# Nanobody variants against a hydrogenase maturation protease

The target is a hydrogenase maturation protease from Pseudomonadota.

Target sequence: MSIDKEATLILGVGNTLLTDEGAGIHALNHLESLYPDTPHLTFLDGGTLSFTLAAYIEECNNLIVFDAAELHQPAGSVSAFVGEEMDEFLGRARRSAHEVALLDLIDIARLTGHMPEHRALIGIQPETIEWGMEPSDVVRAGIDKARDEAVTLIEQWHPSGEERVATVA

Starting nanobody, numbered sequentially along the chain: QWQLVESGGGLVQAGGSLRLSCTASGFSVEDSSIGWYRQTAGNEREWVAFILSSGITFYADSVKGRFTISRDNAKNTVYLQMNSLKPEDTAVYYCATPTEDSYDNLSWGQGTPVTVSS

A model of the two together, with the target as the first chain:
Amino acid sequence: MSIDKEATLILGVGNTLLTDEGAGIHALNHLESLYPDTPHLTFLDGGTLSFTLAAYIEECNNLIVFDAAELHQPAGSVSAFVGEEMDEFLGRARRSAHEVALLDLIDIARLTGHMPEHRALIGIQPETIEWGMEPSDVVRAGIDKARDEAVTLIEQWHPSGEERVATVA
Amino acid sequence: QWQLVESGGGLVQAGGSLRLSCTASGFSVEDSSIGWYRQTAGNEREWVAFILSSGITFYADSVKGRFTISRDNAKNTVYLQMNSLKPEDTAVYYCATPTEDSYDNLSWGQGTPVTVSS
């Protein structure tokens, strides 16, 4: 494993002008507030995804993506798609435009040989996707749940978390 | 049954052109991201160009402006049009696609040699 195995990219995607479509960016901001001055975590607002993000993905060992996603579950539901589950989720037939762009970025990492060792997409089921700057109330609760899912993954993948859990060592 | 077969390589003088073909069988290039790579003797394979499932293309700096990757879904084929060829472009050219079955996450074709004479 490289000396960069703690390097973690937290990416929020979506459009905060479209109510619950911005839930991924809101979850990113909520998570960032828990980790001030944490150099191994990079928090990136992916907004309109671009290929400049490929370098960020190539330089991290761990990737967490927040996305307002169709989960076929009640509004505000949260699901984490870890590793190959993320790949399968992004490969589904119906995707948002930013999920298509994210699949492109993942394929670039595969084609250049720089896939993150650990990766996850945390999807938040939207209630409304209309013009508006605020998520719906039910999605606000989902945003906090998505943040908490990410905290769990960060601790599981981070060497410091391994040291604290290394009571098993 | 999933295969990639390269063709179209050969000998060409500097400044000339070649078009390489990468024909897939067992899967659709329309739903896939496909890359072209090249390898010179004693070196690792390096990526040259790729086309994503979305149709967006990328090029290594060394070939940008001279090479063009394109896809023909009806023929299930990805092309690499190589113009203004230089002796430094001499290599074996391979196409590859991401796959679950590969050690390095790629499934490779057999390669097609290209020689550019000065």

All structures and binding outcomes here are computed predictions, with no experimental measurement behind them.

## 1. Gly35 to Asn and Phe50 to Arg

What happens when the binder's Gly35 in CDR1 becomes Asn and Phe50 in CDR2 becomes Arg?

Prediction: The pair is predicted to be harmful, so the starting nanobody remains the working design. Phe50 lies against the target's Ile108, Leu111 and Thr112, while Gly35 only grazes Leu111. The variant cannot be placed reliably on the target. A charged Arg probably suits this largely nonpolar patch poorly, although Asn35 may share the blame.

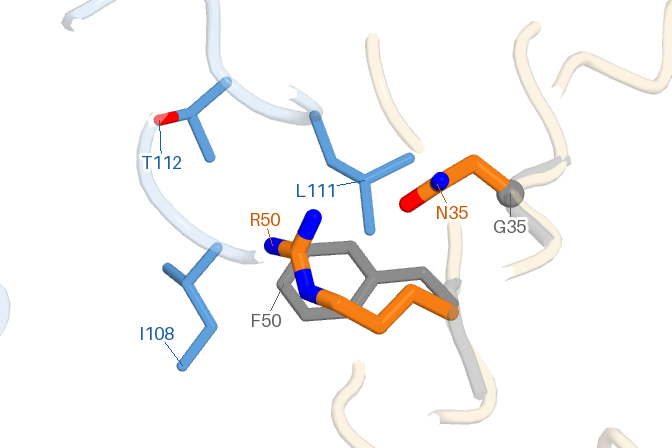
Gly35 to Asn and Phe50 to Arg are overlaid on the earlier pose, with old side chains gray, new ones orange, and target Ile108, Leu111 and Thr112 blue. Here and below, any dashes link polar atoms that lie close in one sampled model; the text counts only contacts that most of the models share.

## 2. Pro98 to Tyr

How does the binder fare with Tyr in place of Pro98 in CDR3?

Prediction: This swap is predicted to be very helpful and enters the working design. Pro98 rested on the target's Arg110 and Leu111. Tyr98 lies against Arg110 and Asp107 and hydrogen-bonds to the latter. The binder's Tyr103 also gains contact with target Glu84, Asp87 and Glu88. Tyrosine offers a broad ring and a hydrogen-bond donor, and removing proline's constraint may help the loop settle.

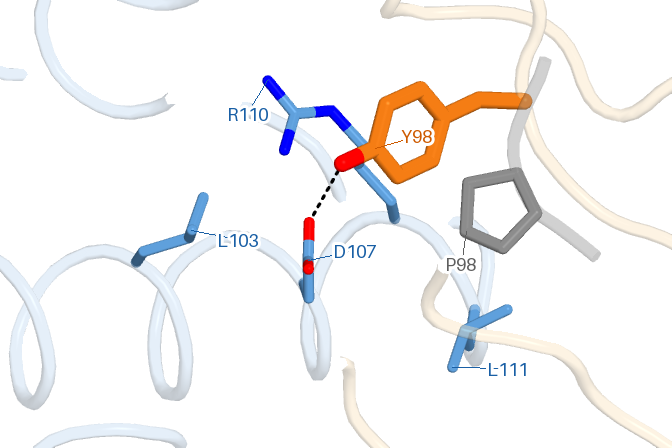
Pro98 to Tyr is shown with target Asp107, Arg110 and Leu111.

## 3. Leu52 to His

What follows from changing the binder's Leu52, in CDR2, to His?

Prediction: His52 is predicted to be very harmful and is left out. Leu52 fits against the target's Asp104 and Ile108, whereas the variant has no dependable binding arrangement. A flat, polar ring may be a poor substitute for a branched hydrocarbon beside Ile108.

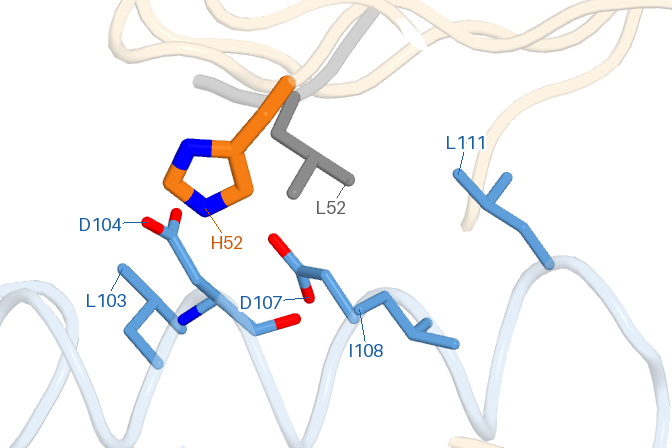
Leu52 to His is overlaid on the earlier pose near target Asp104, Asp107 and Ile108.

## 4. Tyr103 to Trp

What does Trp do in place of the binder's Tyr103 in CDR3?

Prediction: The effect is predicted to be very harmful, and Tyr103 stays. It nestles against the target's Glu84, Asp87 and Glu88, and its backbone hydrogen-bonds to Arg110. With Trp, the binder's placement becomes uncertain. The larger ring system, which lacks a hydroxyl, may not fit this acidic patch.

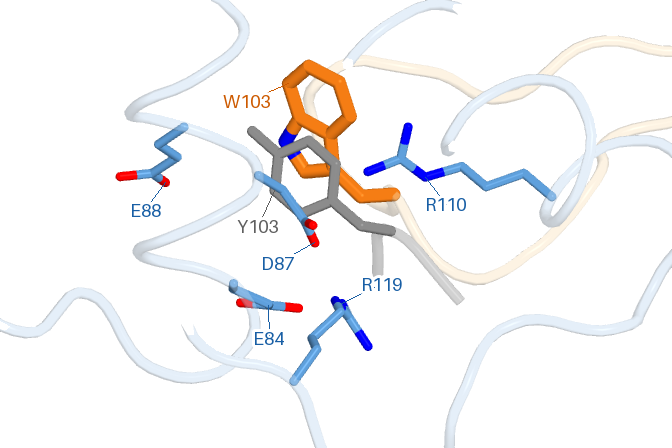
Tyr103 to Trp appears with target Glu84, Asp87, Glu88 and Arg110.

## 5. Asp101 to Arg

Does reversing a charge in the binder's CDR3, Asp101 to Arg, matter?

Prediction: The reversal is predicted to be harmless but brings no gain, so the working design keeps Asp101. Neither side chain makes lasting contact with the target, which probably explains why the charge matters so little.

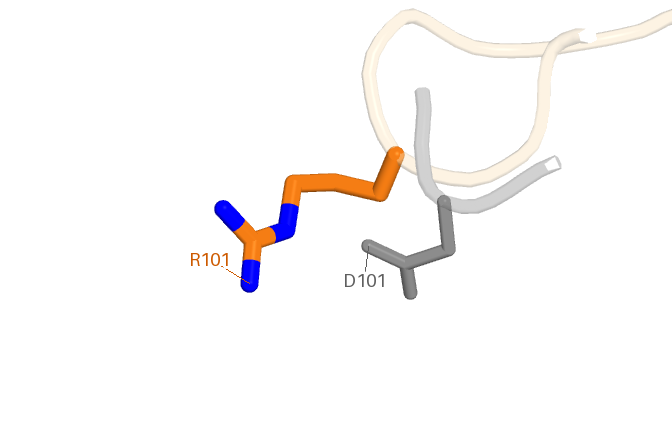
Asp101 to Arg is shown with no target residue close enough to draw.

## 6. Ser33 to Arg and Tyr98 to Ser

What comes of pairing Ser33 to Arg in the binder's CDR1 with Tyr98 to Ser in CDR3?

Prediction: Together they are predicted to be very harmful, and neither is kept. Ser33 and Tyr98 both touch and hydrogen-bond to the target's Asp107, and Tyr98 also leans on Arg110. No trustworthy pose emerges for the variant. Arg33 may be too long despite its complementary charge, or Ser98 too short to reach, but their effects cannot be separated.

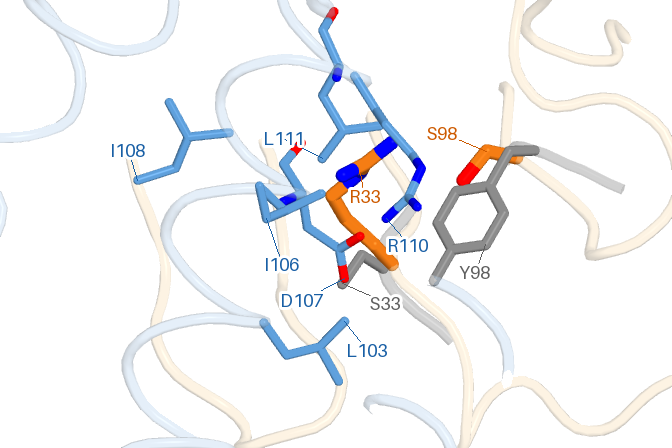
Ser33 to Arg and Tyr98 to Ser are overlaid on the earlier pose near target Asp107, Arg110 and Leu111.

## 7. Tyr103 to Asn

How does the smaller, polar Asn compare with the binder's Tyr103?

Prediction: Asn is predicted to be very harmful here, so Tyr103 remains. Where Tyr covered the target's Glu84, Asp87 and Glu88, Asn only brushes Glu84 and Arg110. The binder's Asp104 gains a salt bridge to target Arg110, but its Tyr98 stops packing against target Asp107. Taken with the Trp variant, this suggests that tyrosine's particular size and shape suit the site.

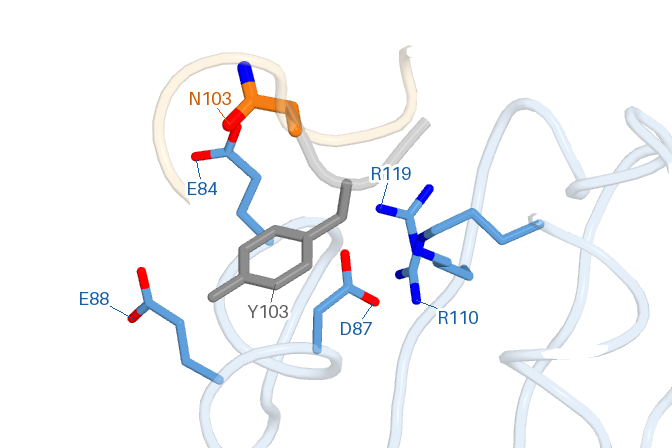
Tyr103 to Asn appears with target Glu84, Asp87, Glu88 and Arg110.

## 8. Ile56 to Tyr

What is the effect of Ile56 to Tyr in the binder's CDR2?

Prediction: Tyr56 is predicted to be helpful and joins the working design. Both the old and new side chains sit against the target's Phe51. Since the partner is unchanged, the gain plausibly comes from a better fit between aromatic rings.

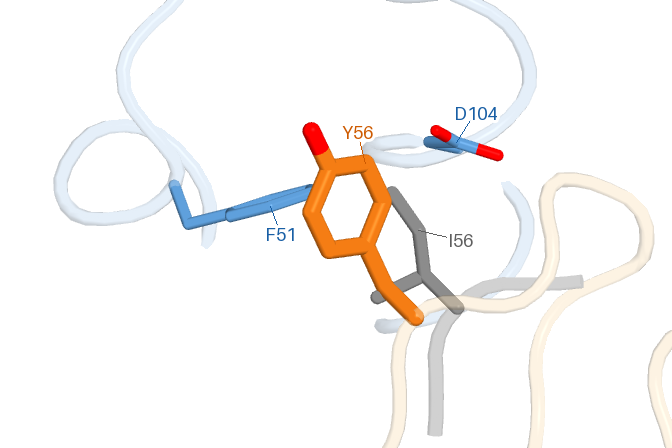
Ile56 to Tyr is shown with target Phe51 and Asp104.

## 9. Tyr56 to Trp

What if the binder's Tyr56 now becomes Trp?

Prediction: This change is predicted to be harmless, with no clear advantage, and the working design retains Tyr56. Trp meets the target's Phe51 as Tyr does. Either aromatic side chain seems to serve, and extra ring area apparently adds little.

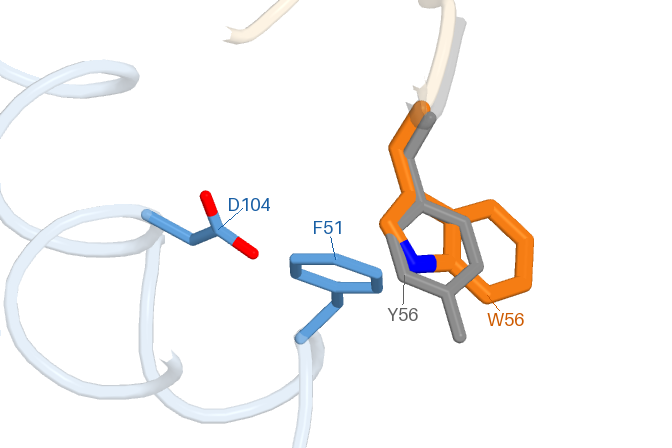
Tyr56 to Trp is shown with target Phe51 and Asp104.

## 10. Leu52 to Ala and Leu106 to Ile

How does the binder respond to Leu52 to Ala in CDR2 alongside Leu106 to Ile in CDR3?

Prediction: The combination is predicted to be very harmful and is set aside. In the working design, Leu52 contacts the target's Asp104, Asp107 and Ile108, while Leu106 merely skims Arg110 and Leu111. The variant finds no reliable position. Lost bulk at position 52 is a plausible cause, though Ile106 could contribute.

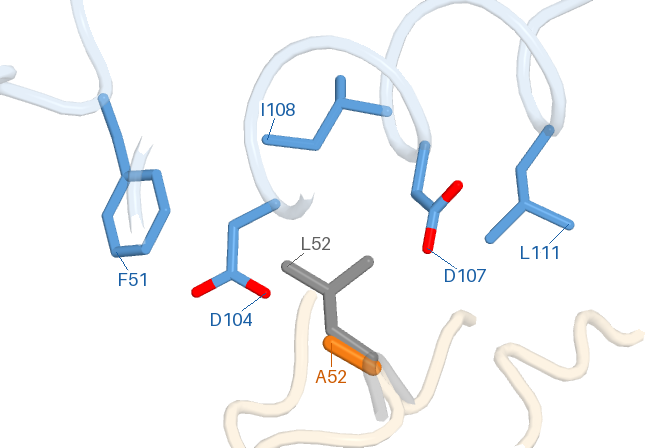
Leu52 to Ala is overlaid on the earlier pose near target Asp104, Asp107 and Ile108.

## 11. Ser33 to Tyr and Phe58 to Ile

What results when the binder's Ser33 becomes Tyr and Phe58, in CDR2, becomes Ile?

Prediction: These swaps are predicted to be very harmful together, leaving the working design unchanged. Ser33 hydrogen-bonds to the target's Asp107, and Phe58 spans Phe51 and Ile108. The variant's pose is too uncertain to read contacts from. Crowding at position 33, loss of the ring at 58, or both could be responsible.

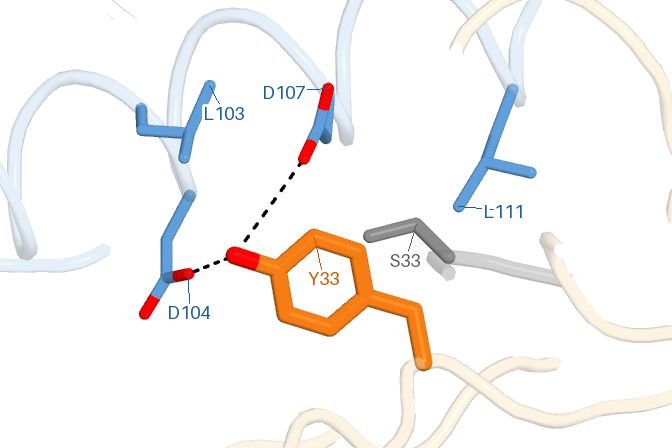
Ser33 to Tyr appears with target Leu103, Asp104, Asp107 and Leu111.

## 12. Ser33 to Phe

What does changing only the binder's Ser33 to Phe do?

Prediction: On its own, Phe33 is predicted to be very harmful, so Ser33 stays. The binder adopts a different pose, with Phe33 against the target's Leu34 instead of Asp107. Its side chain cannot supply serine's hydrogen bond. The variants carrying Arg or Tyr here also fared badly, consistent with little room beside Asp107.

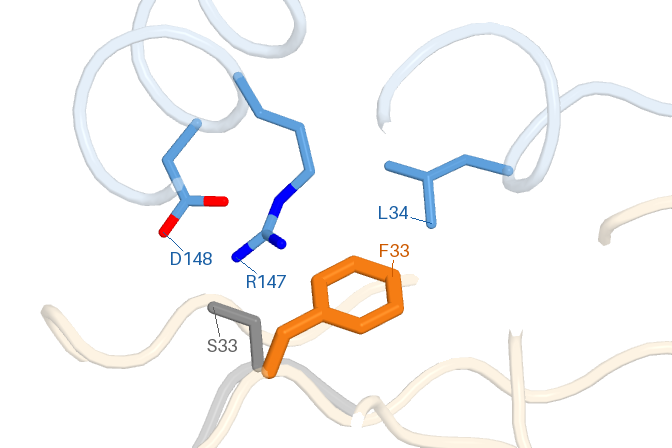
Ser33 to Phe is shown with the old binder overlaid on the new pose, near target Leu34, Arg147 and Asp148.

## 13. Thr57 to Ile and Ser102 to Asp

Where do Thr57 to Ile in CDR2 and Ser102 to Asp in CDR3 take the binder?

Prediction: The pair is predicted to be helpful, and both swaps pass into the working design. Neither position touches the target consistently, before or after. The contacts therefore do not explain the gain, and neither swap can be credited alone.

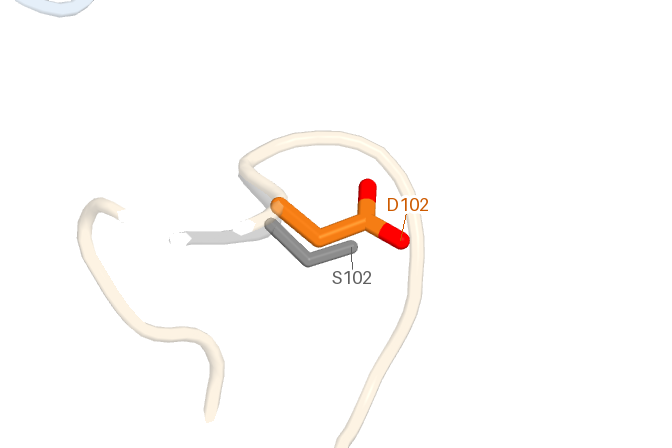
Ser102 to Asp is shown with no target residue near enough to draw.

## 14. Glu30 to Arg and Phe58 to Arg

What happens with Arg replacing both the binder's Glu30 in CDR1 and Phe58 in CDR2?

Prediction: The double swap is predicted to be harmless, though with no gain it is not carried forward. Position 30 has no persistent target contact either way. Arg58 keeps phenylalanine's contact with target Ile108 but loses Phe51, while the binder's Tyr56 now also reaches Ile108. That new contact and arginine's long hydrocarbon stem may offset the missing ring.

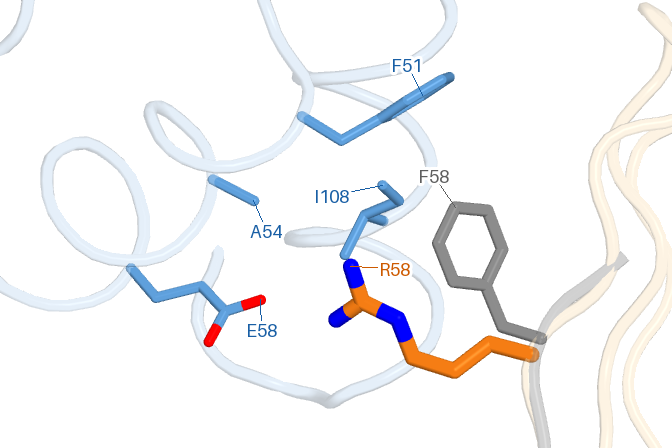
Phe58 to Arg appears with target Phe51, Ala54, Glu58 and Ile108.

## 15. Tyr98 to Leu

How does Leu compare with the binder's Tyr98?

Prediction: Leu98 is predicted to be harmful, and the working design keeps Tyr. Leu still touches the target's Asp107 and Arg110 and adds Leu111, but the hydrogen bond to Asp107 disappears. The binder's Ser33 and Leu52 also stop packing against Asp107.

Elsewhere, binder Thr99 gains a backbone hydrogen bond to target Arg110. Binder Tyr103 trades contact with Glu84 for Arg110 and hydrogen-bonds to the backbone of Asp87. These gains apparently do not make up for the looser fit around Asp107.

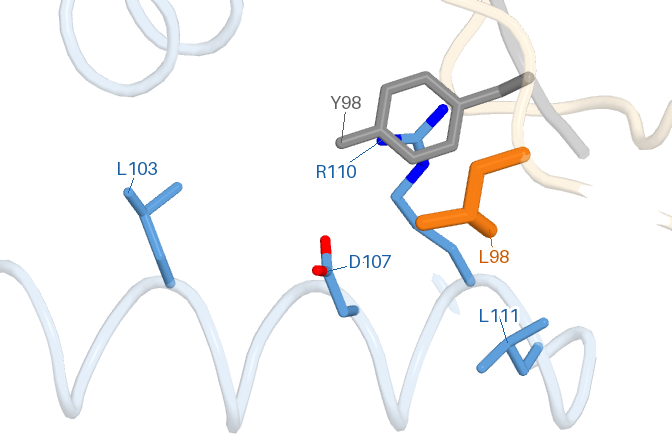
Tyr98 to Leu is shown with target Asp107, Arg110 and Leu111.

## The best design

The best design comes from variant 13 and carries Ile56 to Tyr, Thr57 to Ile, Pro98 to Tyr and Ser102 to Asp. It is predicted to be far better than the start, and its interface is modelled with confidence.

Final sequence: QWQLVESGGGLVQAGGSLRLSCTASGFSVEDSSIGWYRQTAGNEREWVAFILSSGYIFYADSVKGRFTISRDNAKNTVYLQMNSLKPEDTAVYYCATYTEDDYDNLSWGQGTPVTVSS

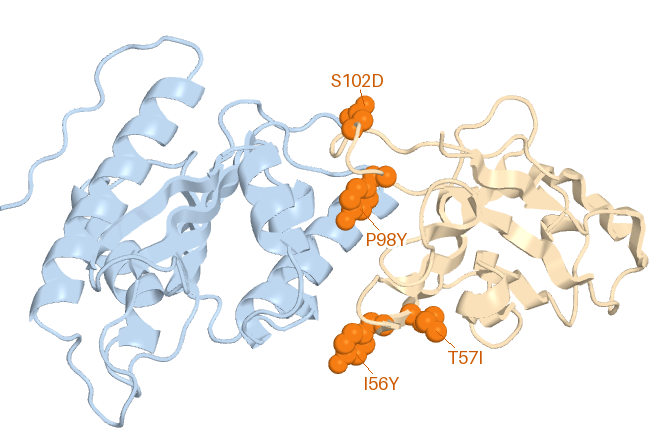
The whole final complex shows the target in pale blue and the binder in pale orange, with side chains that differ from the start as orange spheres.

## What this target wants from a binder

The predictions favor a close fit along the target's helical surface from Asp104 to Thr112. Its acidic residues take hydrogen bonds from hydroxyl-bearing binder residues: a small Ser33 and an aromatic Tyr98 for Asp107, and Ser54 for Asp104. Its more nonpolar stretch, Ile108, Leu111 and Thr112, is covered by the binder's hydrophobic Phe50 and Leu52, along with framework Tyr37 and Trp47. Tyr37, Trp47 and Ser54 were never varied, so their roles rest on modelled contacts alone.

Beside target Phe51, an aromatic residue is favored at binder position 56, while neighboring Phe58 appears more replaceable. Against target Glu84, Asp87 and Glu88, binder position 103 favors Tyr over Trp or Asn. The binder's Asp104 forms a salt bridge with target Arg119 but lies near the like charges of Glu84 and Asp87, so its net value is unclear. Binder Ile57 and Asp102 are favored as a pair.

On the binder, the predictions argue against bulk at position 33, replacing Leu52 with His, and giving up Tyr98 or Tyr103. Ala52 and Arg50 are also suspect, though each appeared only alongside another swap.